# A helical minibinder against the copper chaperone PCu(A)C

A methionine, the last of three in a four-residue stretch, is the landmark of this site on PCu(A)C, a copper chaperone from Oceanococcus atlanticus. More methionines lie around it, mixed with arginines and a proline-bearing loop. The binder was a 65-residue design with two helices joined by a loop. Every structure and binding change described here was predicted by computation, and none was observed experimentally.

Target sequence: MKPLLATLFVVWLSACGAPEPATPMTQAEAVSIEEAWIRETPPGAKVSAGYMRLVNAADAPARLIGATLAEAARAEIHTMFMQDGMMRMRQLENGLEIPARGQAALKVGGDHLMLMGLNTALTSGAQLSLQLQFADGSSTNISVPVKPAMGAADSHAHH

Starting binder: MSEKYRKLRSAFEKLKDAERELAYAVYDYFDEDDEDGIILWAIILKIDEILRKINEVLERIKREQ

This is the structural model for those sequences.
Amino acid sequence: MKPLLATLFVVWLSACGAPEPATPMTQAEAVSIEEAWIRETPPGAKVSAGYMRLVNAADAPARLIGATLAEAARAEIHTMFMQDGMMRMRQLENGLEIPARGQAALKVGGDHLMLMGLNTALTSGAQLSLQLQFADGSSTNISVPVKPAMGAADSHAHH
Amino acid sequence: MSEKYRKLRSAFEKLKDAERELAYAVYDYFDEDDEDGIILWAIILKIDEILRKINEVLERIKREQ
């Protein structure tokens, strides 16, 4: 007569399929930044561009919404497009989505980080501290090299 | 190096020089919020892409020699 209570205990044991939840990752923790670099500028330059690949390890989408660095008054995510035969840029006001278990890119000739109000020349070989800001309020700092738009451009400057 | 490589390399270097002159003109004469300055900056970033593509061709030729 009491073996039916043991059967109810089996139902109780099936509720043990809910393991202790892992601490949820923030978007900044879930997104790896790869191949980041900032375009060098000549002296007096007021703008430049930043590039990177963003890889999302989470099962939910992430969104890069902003960036800051000491060398620029502001940084915006821009896209390039053709309008009336003219190349134009505009801000991606909703930021850059990085799909769940996927990637997004800021790349030469495409979407990019627009750096504005530069207060110093950006010289190849420098490392800049760039803070990336995500839609969940998380952020991460990365060290980003300044590079020529082309590889070893300095080796050809005097020929 | 082959004459093909040297001629293409010369053209590549001249395009880099022209882009640099364009960048100086944009930096010197256009505010960052100027609509024409923004158009010219977008063109500069497109030239960056073109130069990288030409460089890929140069590197292929160099490997074949």

The binder's second helix lay across the target's strands, among M80, M87, M114 and that landmark, M89. Its first helix reached the target loop around P42. Each round altered the current lead, initially this starting design.

## Round 1: R9->L + L45->E

R9->L + L45->E sharply decreased predicted affinity. The binder's R9, on the first helix, had no stable contact, whereas L45, on the second, had nestled against target A49, M80 and H112. The variant could not be docked reliably. Burying a carboxylate in that largely nonpolar spot is the likelier cause, though neither mutation was tried alone.

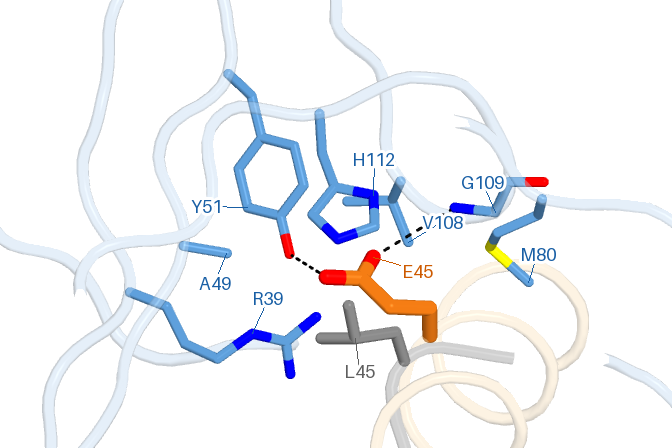
L45->E near target A49, M80 and H112, with the old side chain gray, the new one orange and target residues blue. Dashes in these pictures mark polar contacts in a single prediction; some don't hold up in repeat predictions, and the text doesn't count them.

## Round 2: A42->I

With A42->I, predicted binding was far weaker. The alanine's methyl group, on the second helix, had rested against target M87 and M89. No trustworthy complex emerged with isoleucine, suggesting that its branched side chain did not fit.

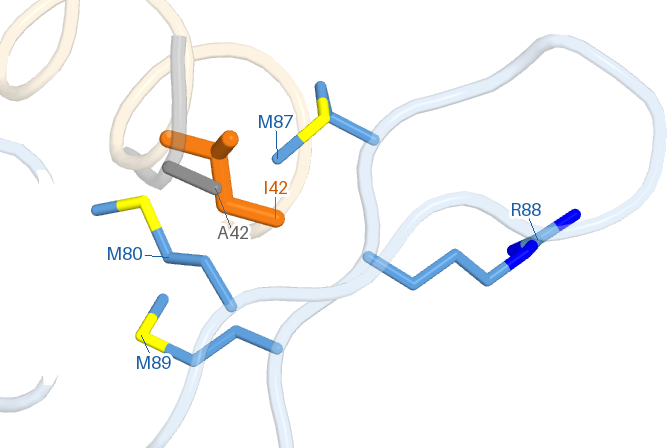
A42->I beside target M80, M87 and M89.

## Round 3: A42->L

A42->L was predicted to diminish binding severely. Leucine branches farther from the backbone than isoleucine, yet it too left the binder without a credible placement. The space by target M87 and M89 seemed limited by volume, wherever the branch fell.

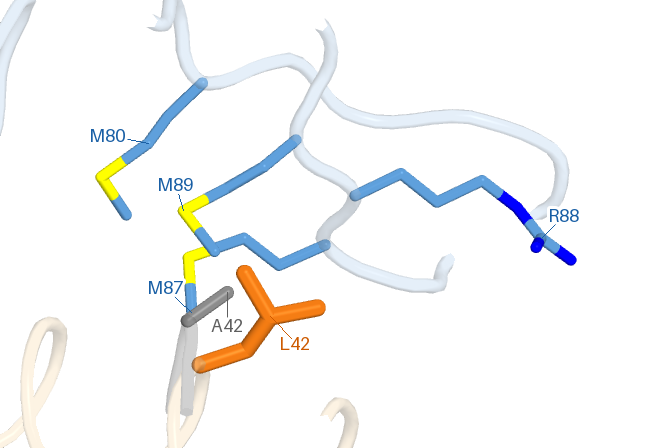
A42->L beside target M80, M87 and M89.

## Round 4: E32->P + A42->F

Predicted affinity decreased steeply with E32->P + A42->F. The binder's loop residue E32 had touched target M116 and hydrogen-bonded to the G117 backbone, but the variant's arrangement was too uncertain to interpret. Phenylalanine probably overfilled position 42, although proline may also have distorted the loop.

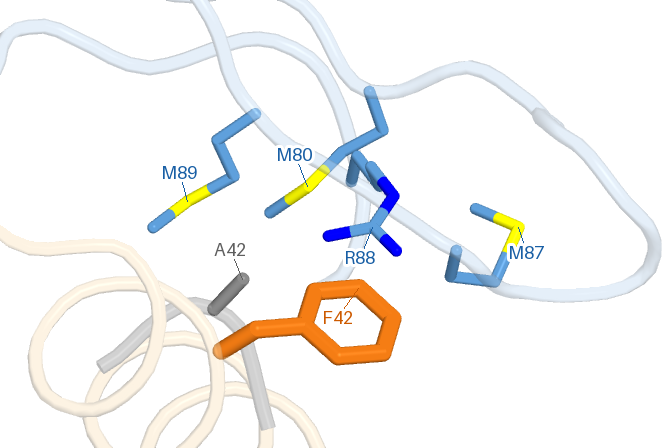
A42->F beside target M80, M87 and M89.

## Round 5: E32->A

E32->A made predicted binding weaker. Alanine only grazed target V47, giving up the glutamate's contacts with M116 and G117. The binder's loop apparently benefited from a side chain long enough to reach that edge of the site.

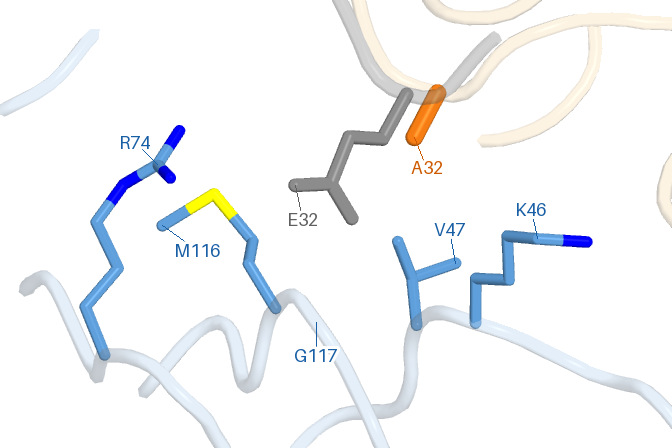
E32->A near target V47, M116 and G117.

## Round 6: W41->F

W41->F was predicted to boost binding, and it entered the current lead. On the second helix, tryptophan had lain against target V47, S48, M89 and M114. Phenylalanine kept these neighbors except M89. The smaller ring may have seated more comfortably, but the contacts alone did not explain the gain.

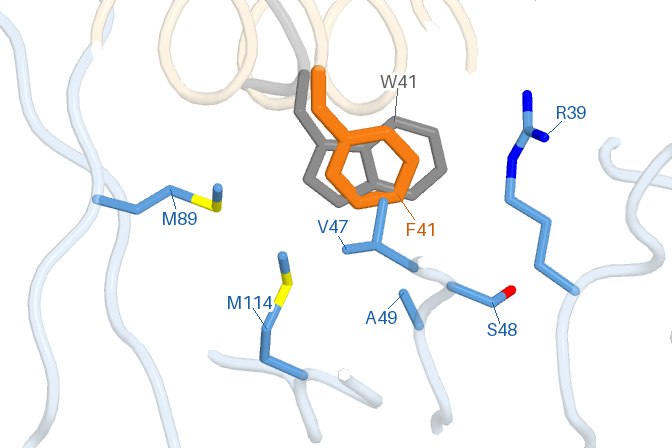
W41->F among target V47, S48, M89 and M114.

## Round 7: F41->L + L45->Y

For F41->L + L45->Y, predicted affinity decreased greatly. Leucine at 41 kept target V47 and reached M89, but lost S48 and M114. Tyrosine at 45 added target R39 and M89 to the old leucine's partners, and the binder's I38 also met M89. Losing the flat ring at 41, crowding position 45, or both could have outweighed the added contact.

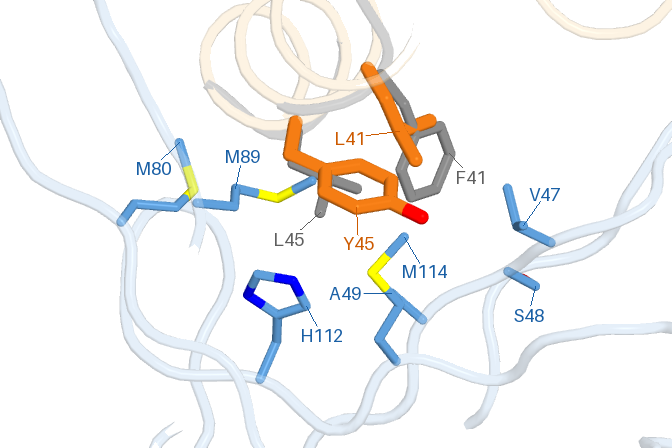
F41->L + L45->Y among target V47, A49, M80, M89, H112 and M114.

## Round 8: F41->Y + R52->H

Predicted binding was weaker with F41->Y + R52->H. Tyrosine retained target V47 and M114 but lost S48. Farther along the second helix, R52 had stretched across target W37, V108 and M150 and hydrogen-bonded to the A149 backbone; the shorter histidine kept only M150. The binder's A42 newly touched target R88. Either the lost reach or a poorly accommodated hydroxyl could have been responsible.

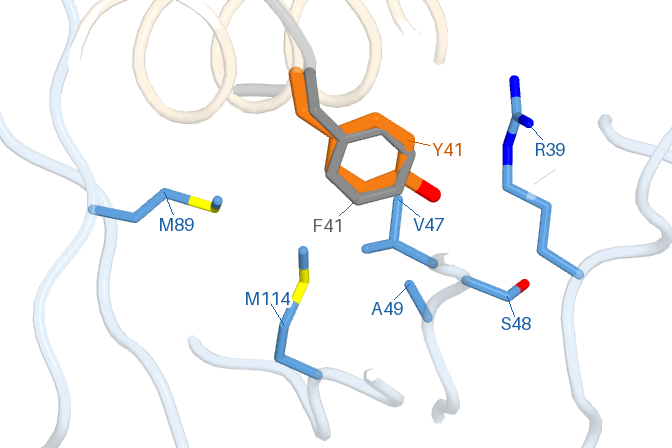
F41->Y among target V47, S48 and M114.

## Round 9: K16->F

K16->F decreased predicted affinity. The lysine, on the first helix, had just brushed target M150, while phenylalanine leaned against M150 and D154. The extra contact did not explain the loss, though an aromatic ring is plausibly a poorer neighbor for aspartate than lysine is.

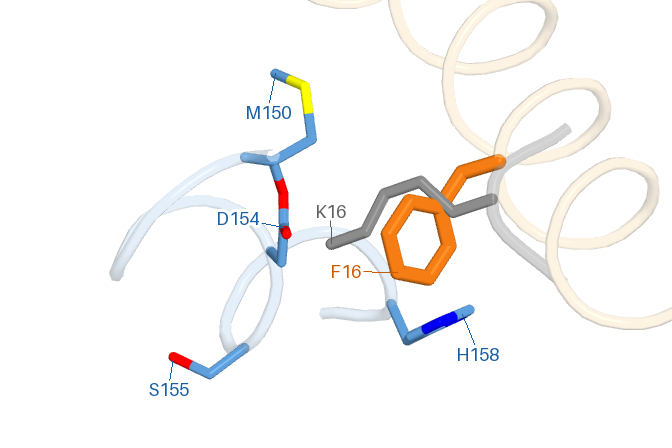
K16->F near target M150 and D154.

## Round 10: D17->S + Y27->M

With D17->S + Y27->M, predicted binding was stronger, and both mutations were carried forward. Both lay on the first helix, where position 17 had no lasting target contact before or after. Y27 had touched target P42 and A45, and methionine added P43 and G44. The binder's F30 gained target K46 and V47, and its I38 gained M89, while E32 lost its hydrogen bond to target G117. A flexible methionine may have let the binder settle against the loop, but its effect was not isolated.

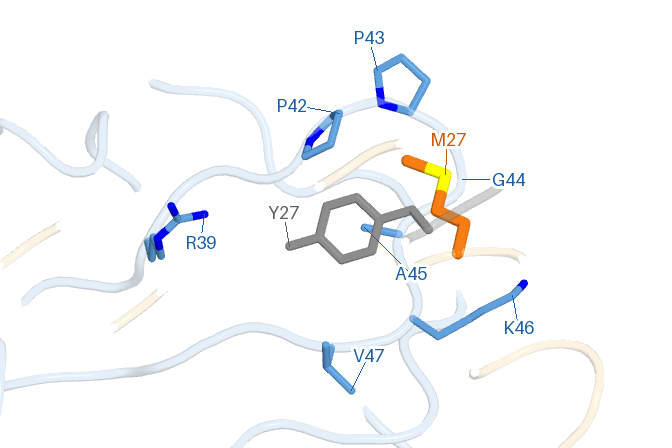
Y27->M along the target loop containing P42, P43, G44 and A45.

## Round 11: Y24->K

Y24->K was predicted to diminish binding. The first-helix tyrosine had rested on target P42, and lysine found no steady partner. Aromatic rings stack well on proline, so that lost pairing was the likely cost.

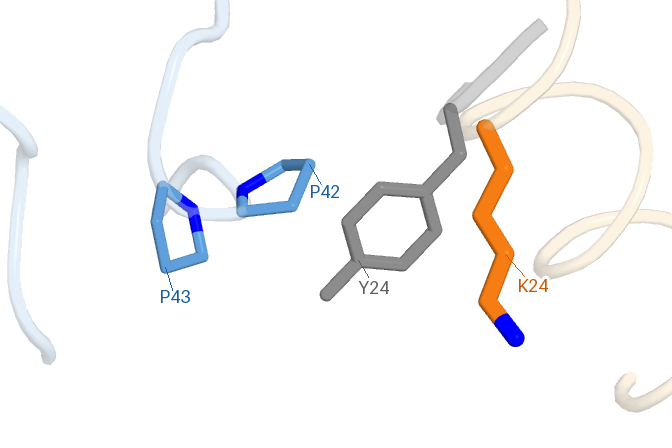
Y24->K near target P42 and P43.

## Round 12: E13->D + I38->M

E13->D + I38->M left predicted affinity essentially unchanged, and neither mutation was kept. Position 13, on the first helix, went from no stable contact to skimming target H156. On the second helix, methionine at 38 preserved the contact with target M89 and added M114, while the binder's E35 formed a salt bridge to target R88. These additions brought no evident benefit.

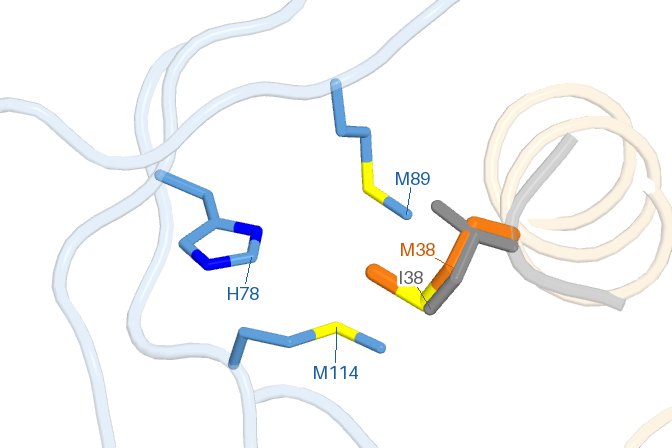
I38->M near target M89 and M114.

## Round 13: R6->K + K16->Y

Predicted affinity decreased with R6->K + K16->Y. Position 6, on the first helix, stayed clear of the target. In the current lead, K16 formed a salt bridge with target D154, which tyrosine exchanged for contact with M150 and H158. The binder's E32 regained its hydrogen bond to target G117, but F30 and I38 lost their hold on the target, suggesting a wider shift.

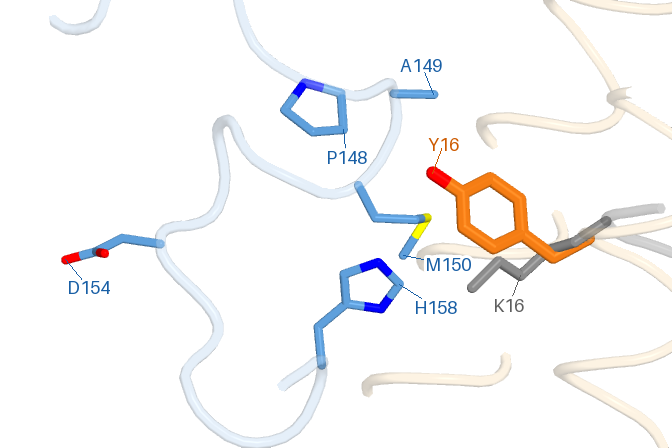
K16->Y near target M150, D154 and H158.

## Round 14: K16->Y

K16->Y alone also gave weaker predicted binding, so the previous loss did not require R6->K. Tyrosine touched target H158 in place of the D154 salt bridge. The binder's F30 again left target K46 and V47, although E32 met target K46 and E35 paired with target R88. Both aromatics tried at 16 seemed less suited than lysine to the neighborhood of an aspartate.

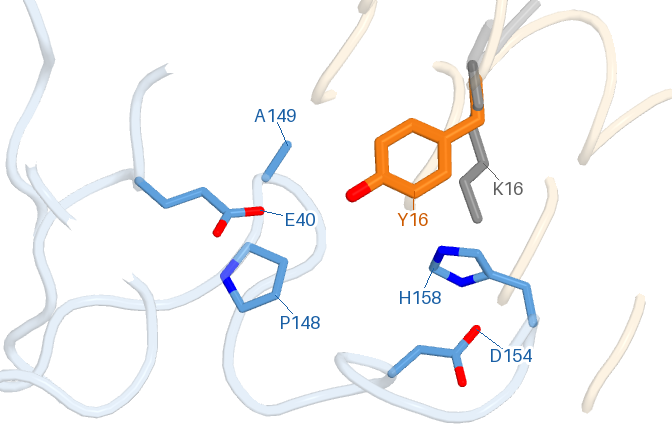
K16->Y near target D154 and H158.

## Round 15: D28->E

Predicted binding was about the same after D28->E, which was not retained. Neither acid made a persistent target contact from this first-helix position, so the extra methylene apparently had little to act on.

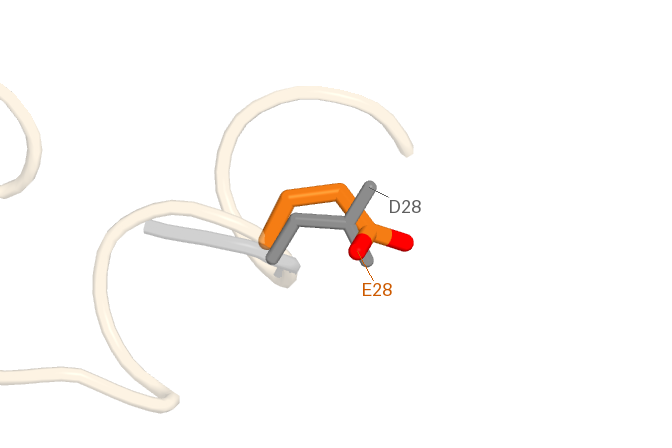
D28->E, with no target residue close enough to be drawn.

## Round 16: E13->D + Y24->K

E13->D + Y24->K was predicted to diminish binding. Position 13 made no stable contact, lysine at 24 again abandoned target P42, and the binder's K16 lost its salt bridge to target D154. Because Y24->K had lowered predicted affinity by itself, it was the probable cause.

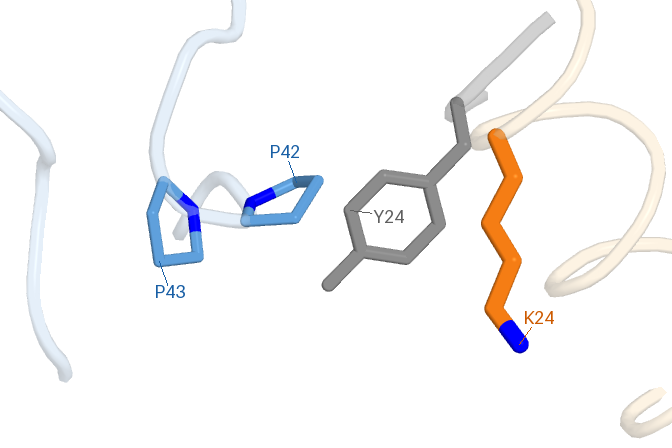
Y24->K near target P42 and P43.

## Round 17: D28->E + I38->M

D28->E + I38->M barely moved predicted affinity, and the current lead stood. Position 28 remained out of contact, methionine at 38 traded target M89 for M114, and the binder's E35 again paired with target R88. Either hydrophobic side chain seemed adequate at 38.

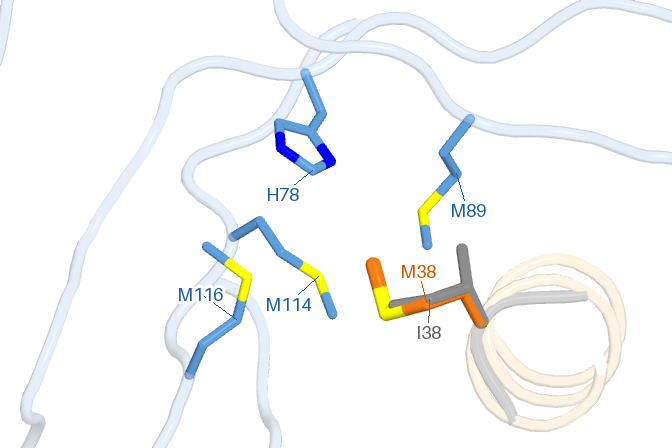
I38->M near target M89, M114 and M116.

## Round 18: L51->D + E59->K

Predicted affinity increased with L51->D + E59->K, and both second-helix mutations were kept. L51 had lain against target M150, which aspartate scarcely reached. Position 59 went from brushing target A157 to brushing A153. The binder's F12 lost target M150, and its K16 and E19 lost their salt bridges to target D154 and R39. Meanwhile, binder M27 gained target T41 and V47 and a backbone-to-backbone hydrogen bond with K46. The local contacts did not explain the improvement; the binder may have shifted toward the target loop, and neither mutation could be credited alone.

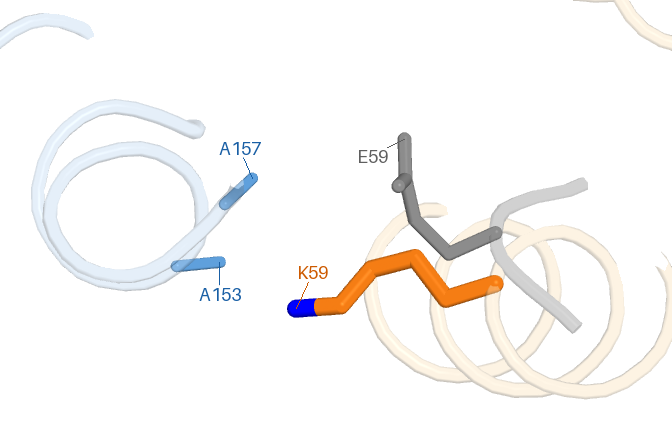
E59->K near target A153 and A157.

## D17->S + Y27->M + W41->F + L51->D + E59->K

The best design carried these five mutations. Its predicted binding was far stronger than the starting design's, and its interface was modelled with confidence.

Final binder: MSEKYRKLRSAFEKLKSAERELAYAVMDYFDEDDEDGIILFAIILKIDEIDRKINEVLKRIKREQ

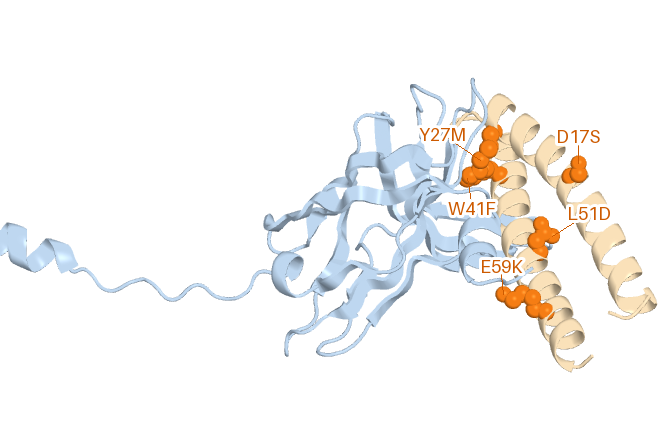
The whole final complex, with the target pale blue, the binder pale orange and side chains that differ from the start as orange spheres.

## What the predictions favored

The predictions favored a closely fitted nonpolar core on the binder's second helix: phenylalanine at 41 against target V47, S48 and M114, alanine at 42 against M87, and leucine at 45 against A49, M80 and H112. Isoleucine and methionine served about equally at 38.

Along the target loop, the preferred design placed an aromatic Y24 on P42, with a flexible M27 and the ring of F30 beside V47. A long, acidic E32 reached target M116 and R74. The binder's D28, E35 and D48 paired with target K46, R88 and R39, while its R52 spanned target V108 and M150. Those salt bridges and R52 were not tested in isolation.

The predictions argued against added bulk at 42, aromatics at 16, lysine at 24 and alanine at 32. Glutamate or tyrosine at 45, leucine or tyrosine at 41 and histidine at 52 were also suspect, though each was seen only alongside another mutation. Additional contacts often failed to raise predicted affinity, and side chains sized to the available space appeared to matter more.